Client: The target is a putative quinol monooxygenase from Sphingobium. The binder is an antibody Fv, made of VH and VL.
Target: MIARHYIIHARQGEEKSVKAGLVELVELARSTPGCRGIDLLHDLDNGCRFFFLETWESVEAHKSAVNPDASALLARLIPLFDGRPEAAYCGKVSTA
Starting binder: VH: EVQLVQSGAEVKKPGESLKISCKASGYSYAKHFLGWVRQMPGKGLEWMGIIYPYDSFTRYSPSFQGQVTISADKSISTAYLQWSSLKASDTAMYYCARQDLLSFIIDYWGQGTLVTVSS VL: DIQMTQSPSSLSASVGDRVTITCQASQDIKDWLNWYQQKPGKAPKLLIYDATKLMTGVPSRFSGSGSGTDFTLTISSLQPEDIATYYCQQNEFPTPYTFGQGTKVEIK
Where does the binder sit?

Consultant: Mostly on a helical stretch of the target, from His62 to Pro79, and on the neighbouring loop around Arg84, with Tyr6 at the edge. The surface mixes small and greasy residues (Ala72, Leu74, Ala75, Ile78) with two positive charges, Arg76 and Arg84. VH covers most of the helical part, and VL works mainly near Arg84. Residues are numbered straight along each chain. Everything here, structures and binding effects alike, is calculated, and nothing has been measured.

Client: Start with VH Tyr52, which lies against target Ser71, Ala72 and Ala75. How does binding shift, if at all, with phenylalanine in place of Tyr52?

Consultant: It is predicted to shift upward, so this variant becomes the reference. Phe52 touches the same three residues. The likely reason is that the ring does the work here, while the hydroxyl has no recorded partner.

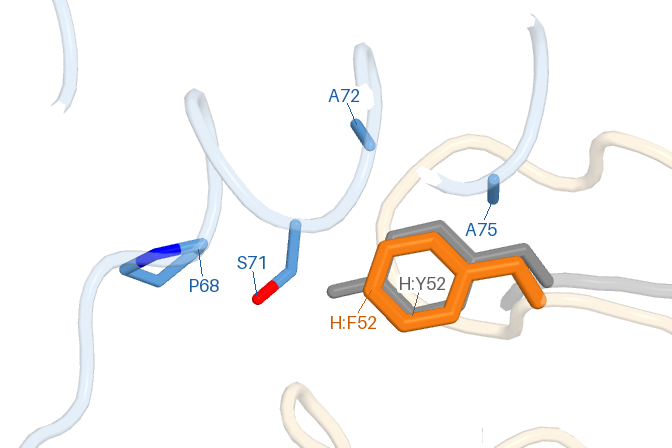
VH Phe52 (orange) replaces Tyr52 (gray) near target Pro68, Ser71, Ala72 and Ala75 (blue). Throughout, dashed lines are the polar contacts of just the one model drawn; a bond that most other predictions lack is treated as absent in the text.

Client: Now two mutations together: histidine in place of VH Phe52, and threonine in place of VL Glu92, whose backbone hydrogen-bonds with the backbone of target Arg84. Does the pair make the binder better?

Consultant: Probably not; predicted binding looks unchanged, and the reference stays. His52 keeps all three contacts of Phe52, while Thr92 has no lasting contact of its own. VH Phe57 gains Pro79. Perhaps another flat ring serves at position 52, but the pair cannot show what each mutation does.

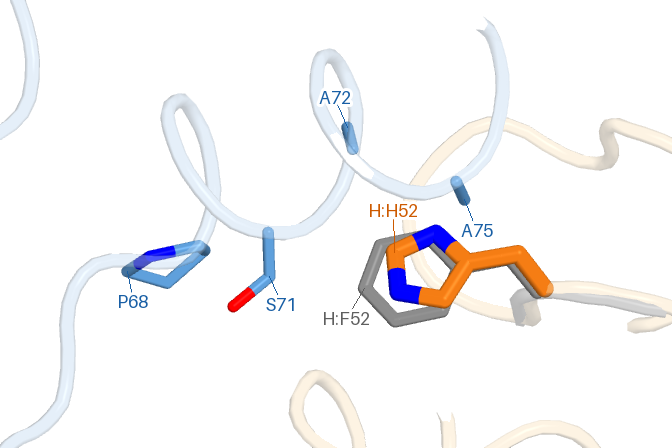
VH His52 replaces Phe52 near target Pro68, Ser71, Ala72 and Ala75.

Client: Next, tryptophan in place of VH Asp55, which forms a salt bridge with target Arg76, plus isoleucine in place of VH Arg59, which rests on target Pro79. Is this variant worth keeping?

Consultant: No, predicted binding declines sharply with it, and the reference stays. Trp55 lies on Ala72 instead, Ile59 has only a slight contact with Pro79, and VH Tyr54 loses a hydrogen bond to Asp69. Losing the negative charge opposite Arg76 is a likely part of the cost, though the two mutations are not separated.

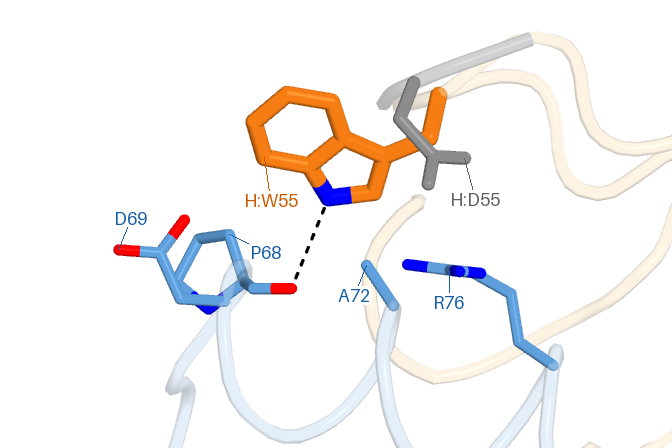
VH Trp55 replaces Asp55 near target Pro68, Asp69, Ala72 and Arg76.

Client: VH Ser103 touches target Arg84 and hydrogen-bonds to it through its own backbone. Is tyrosine in place of Ser103 a gain-of-affinity mutation?

Consultant: No, it is predicted to reduce affinity, so the reference stays. Tyr103 still lies against Arg84, but the backbone hydrogen bond is gone. The bulkier side chain may not fit with that bond.

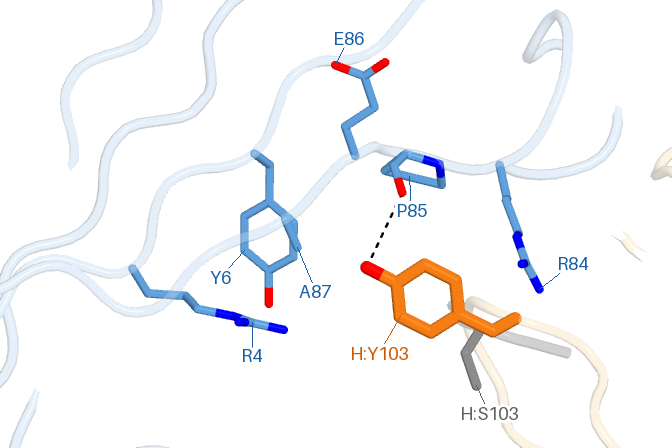
VH Tyr103 replaces Ser103 near target Arg4, Tyr6, Arg84, Pro85, Glu86 and Ala87.

Client: VH Phe33 sits on target Ala75, and VH Leu102 reaches Tyr6, Leu74 and Pro85. Does a variant with isoleucine in place of Phe33 and asparagine in place of Leu102 still hold onto the target as well as before?

Consultant: No, it is predicted to hold on far less well, and the reference stays. The model gives no trustworthy placement for this variant, so there are no new contacts to read. A polar asparagine suits a greasy spot poorly, but the loss cannot be divided between the two mutations.

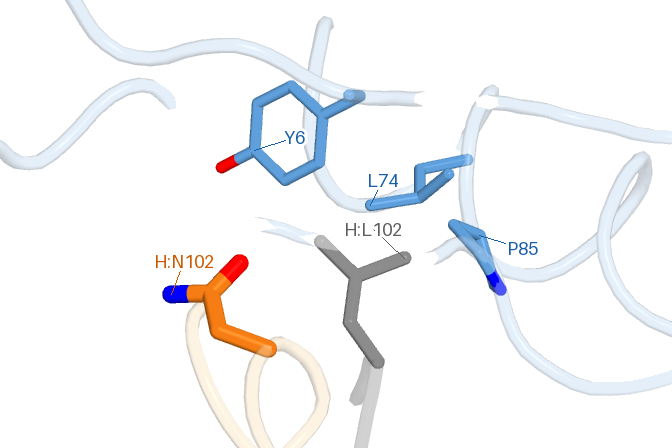
VH Asn102 replaces Leu102 near target Tyr6, Leu74 and Pro85.

Client: Take position 33 alone, then, with leucine in place of VH Phe33. Is the complex more or less stable?

Consultant: Less stable, by prediction, and the reference is kept. Leu33 has no lasting contact with the target, so the touch on Ala75 is lost. Leucine is greasy too, which suggests that the broad aromatic ring matters here.

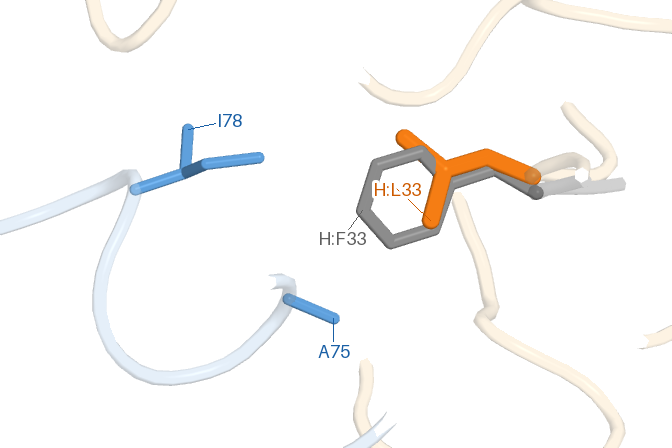
VH Leu33 replaces Phe33 near target Ala75 and Ile78.

Client: And isoleucine in place of VH Leu102, the residue on Tyr6, Leu74 and Pro85? How does binding shift?

Consultant: Upward, according to the prediction, and this variant becomes the reference. Ile102 stays on Tyr6 and Leu74 but gives up Pro85. The side chain remains greasy and similar in size, yet the contacts alone do not explain the gain.

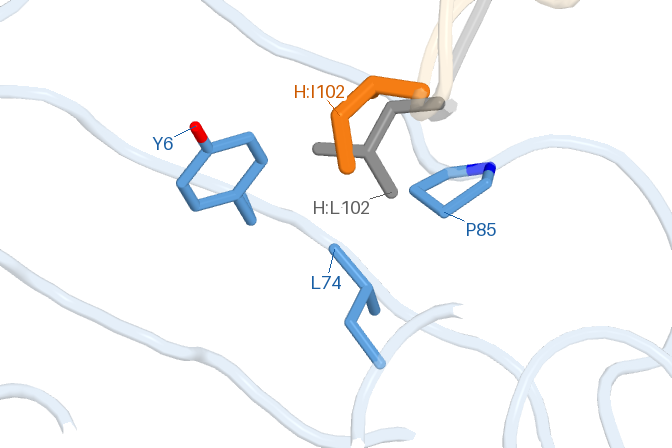
VH Ile102 replaces Leu102 near target Tyr6, Leu74 and Pro85.

Client: Histidine in place of VH Phe52 again, this time with tyrosine in place of VL Trp32, which lies on target Arg84. Does that make the binder better?

Consultant: Probably, yes; binding is predicted to improve, and the variant becomes the reference. His52 and Tyr32 both keep the contacts of the residues they replace. Elsewhere, VH Phe33 gains Ile78, VH Phe104 gains Pro85 and VL Glu92 gains Gly83. Those additions may explain the gain, but credit belongs to the pair.

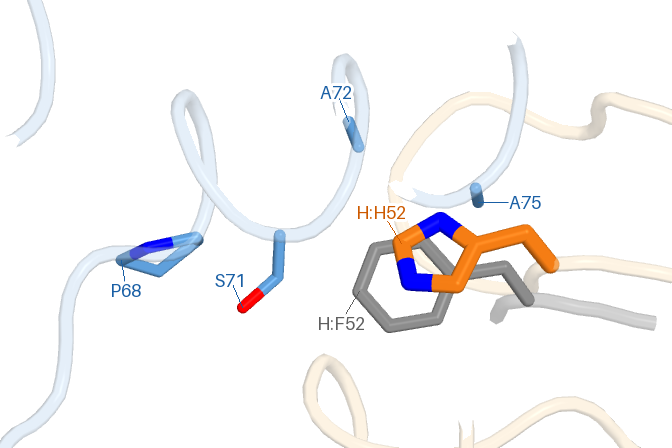
VH His52 replaces Phe52 near target Pro68, Ser71, Ala72 and Ala75, in the variant that also carries VL Tyr32.

Client: VH Phe104 touches target Ile78, Arg84 and Pro85, and VL Phe93 touches Asp82 and Gly83. With glutamate in place of Phe104 and glycine in place of Phe93, is the variant worth keeping?

Consultant: No, predicted binding declines heavily, and the reference stays. Glu104 does form a salt bridge with Arg84 and keeps Ile78, but loses Pro85. Gly93 makes only a slight contact, with Arg11. The new charge pair apparently does not repay the loss of two aromatic rings.

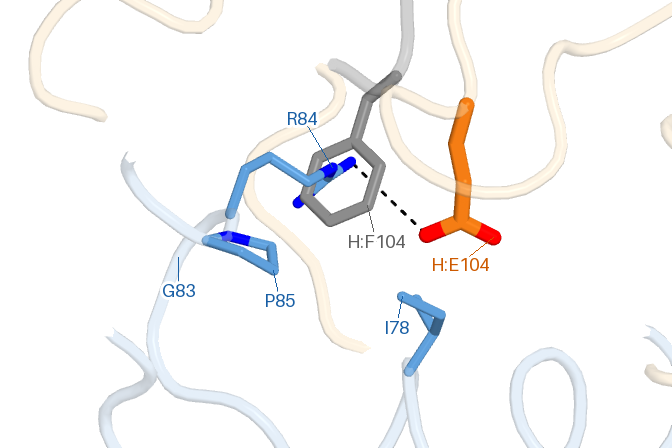
VH Glu104 replaces Phe104 near target Ile78, Gly83, Arg84 and Pro85.

Client: Now threonine in place of VH Ser103, with its backbone hydrogen bond to target Arg84, and threonine in place of VL Glu92, which touches Gly83 and pairs with Arg84 backbone to backbone. Is this a gain-of-affinity variant?

Consultant: No, affinity is predicted to fall a long way, and the reference stays. Thr103 keeps the hydrogen bond and also touches Arg84, but Thr92 loses its contacts, and VH Phe104 loses Arg84 and Pro85. Losing the negative charge of Glu92 near Arg84 may contribute, though the mutations are not separated.

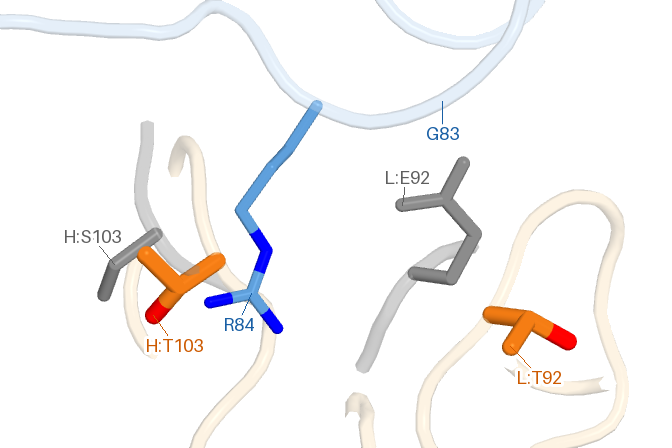
VH Thr103 and VL Thr92 replace Ser103 and Glu92 near target Gly83 and Arg84.

Client: What about threonine in place of VL Tyr32, the residue on target Arg84? Does the variant hold onto the target as well as before?

Consultant: No, it is expected to hold on less well, and the reference stays. Thr32 still touches Arg84, but VH Phe33 loses Ile78 and VH Leu101 loses Ala75. A small side chain probably covers Arg84 less fully than an aromatic ring.

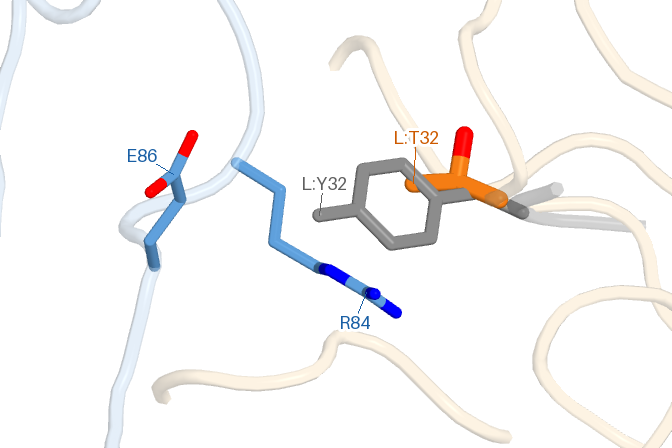
VL Thr32 replaces Tyr32 near target Arg84 and Glu86.

Client: Glycine in place of VL Phe93 alone, then, where the ring lies on target Asp82 and Gly83. Is the complex more or less stable?

Consultant: Less stable, by prediction, so the reference stays. Gly93 has no lasting contact, and neighbouring VL Glu92 and Pro94 lose Gly83 and Ile78. Glycine has no side chain to fill the space. The drop is smaller than when Glu104 came with it, which suggests that Glu104 does harm too.

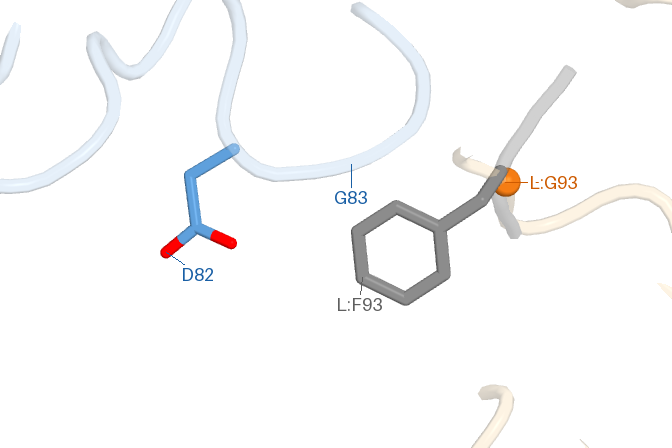
VL Gly93 replaces Phe93 near target Asp82 and Gly83.

Client: VH Phe57 covers target Ala75, Arg76 and Pro79, while VL Asn91 only grazes Arg84. How does binding shift with tyrosine in place of Phe57 and aspartate in place of Asn91?

Consultant: Far downward, by prediction, and the reference stays. Both new residues keep the old contacts, and VL Asp31 even gains a salt bridge with Arg84. However, the backbone hydrogen bond from VH Ser103 to Arg84 disappears. Why that happens, and which mutation is responsible, the contacts do not say.

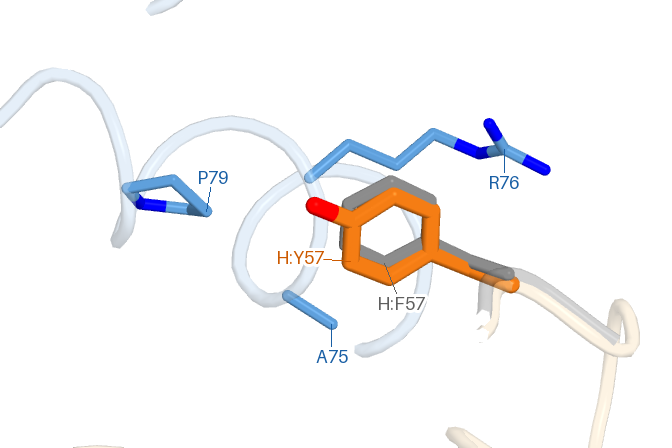
VH Tyr57 replaces Phe57 near target Ala75, Arg76 and Pro79.

Client: Would threonine in place of VL Pro94, which touches target Ile78, make the binder better?

Consultant: Probably not; predicted binding looks worse, and the reference stays. Thr94 still touches Ile78, and VL Glu92 gains a hydrogen bond to the backbone of Arg84, but VH Phe33 loses Ile78 and VH Leu101 loses Ala75. Threonine is more polar than proline, which may suit greasy Ile78 less.

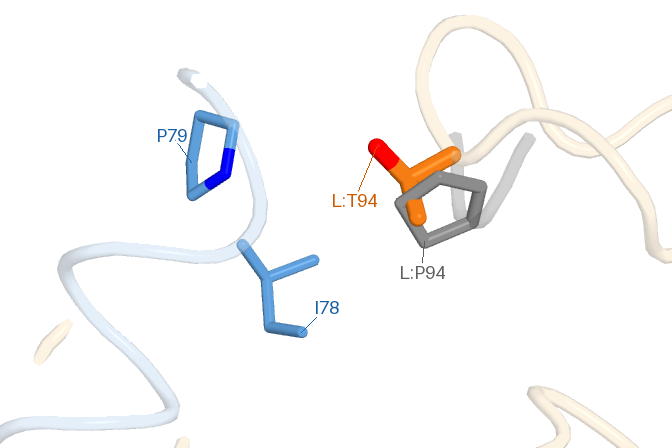
VL Thr94 replaces Pro94 near target Ile78 and Pro79.

Client: Finally, tryptophan in place of VH Phe33, which now touches target Ala75 and Ile78. Is it worth keeping?

Consultant: No, predicted binding declines severely. Trp33 keeps Ala75 but loses Ile78, and VH Phe104 lets go of Arg84 and Pro85. The larger ring is probably too big for this spot.

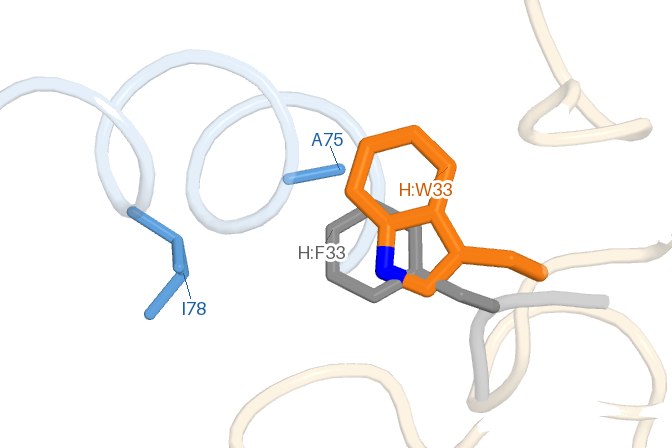
VH Trp33 replaces Phe33 near target Ala75 and Ile78.

Client: Which design stands at the end?

Consultant: The reference carrying VH His52, VH Ile102 and VL Tyr32, which is predicted to bind far better than the starting binder.
Final binder: VH: EVQLVQSGAEVKKPGESLKISCKASGYSYAKHFLGWVRQMPGKGLEWMGIIHPYDSFTRYSPSFQGQVTISADKSISTAYLQWSSLKASDTAMYYCARQDLISFIIDYWGQGTLVTVSS VL: DIQMTQSPSSLSASVGDRVTITCQASQDIKDYLNWYQQKPGKAPKLLIYDATKLMTGVPSRFSGSGSGTDFTLTISSLQPEDIATYYCQQNEFPTPYTFGQGTKVEIK

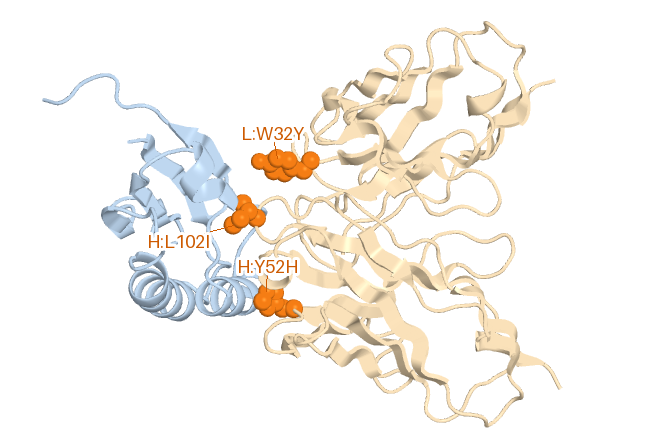
The whole final complex shows the target in pale blue and the binder in pale orange, with the side chains that differ from the start as orange spheres.

Client: So what does this target want from a binder?

Consultant: The predictions favor aromatic rings over the helical surface. VH position 33 wants phenylalanine: leucine loses the contact and tryptophan seems too large. Position 52 accepts a ring without a hydroxyl, phenylalanine or histidine, though histidine is only seen alongside other mutations. Position 102 wants a greasy, branched side chain, with isoleucine ahead of leucine; asparagine looks poor, but is only seen in a pair.

Around Arg84, the predictions favor a small serine at VH 103, with its backbone hydrogen bond, and aromatic rings at VH 104, VL 32 and VL 93. Proline suits VL 94. Keeping VH Asp55 opposite Arg76 looks wise, as does keeping VH Phe57, though both are tested only in pairs. VL Glu92 is less certain, since threonine there accompanies one neutral result and one large loss. VL Asp50, which forms a salt bridge with Arg84, is never changed, so its value is untested. What to avoid is trading a well-placed ring for a small side chain or a charge, or assuming that a kept contact means kept binding.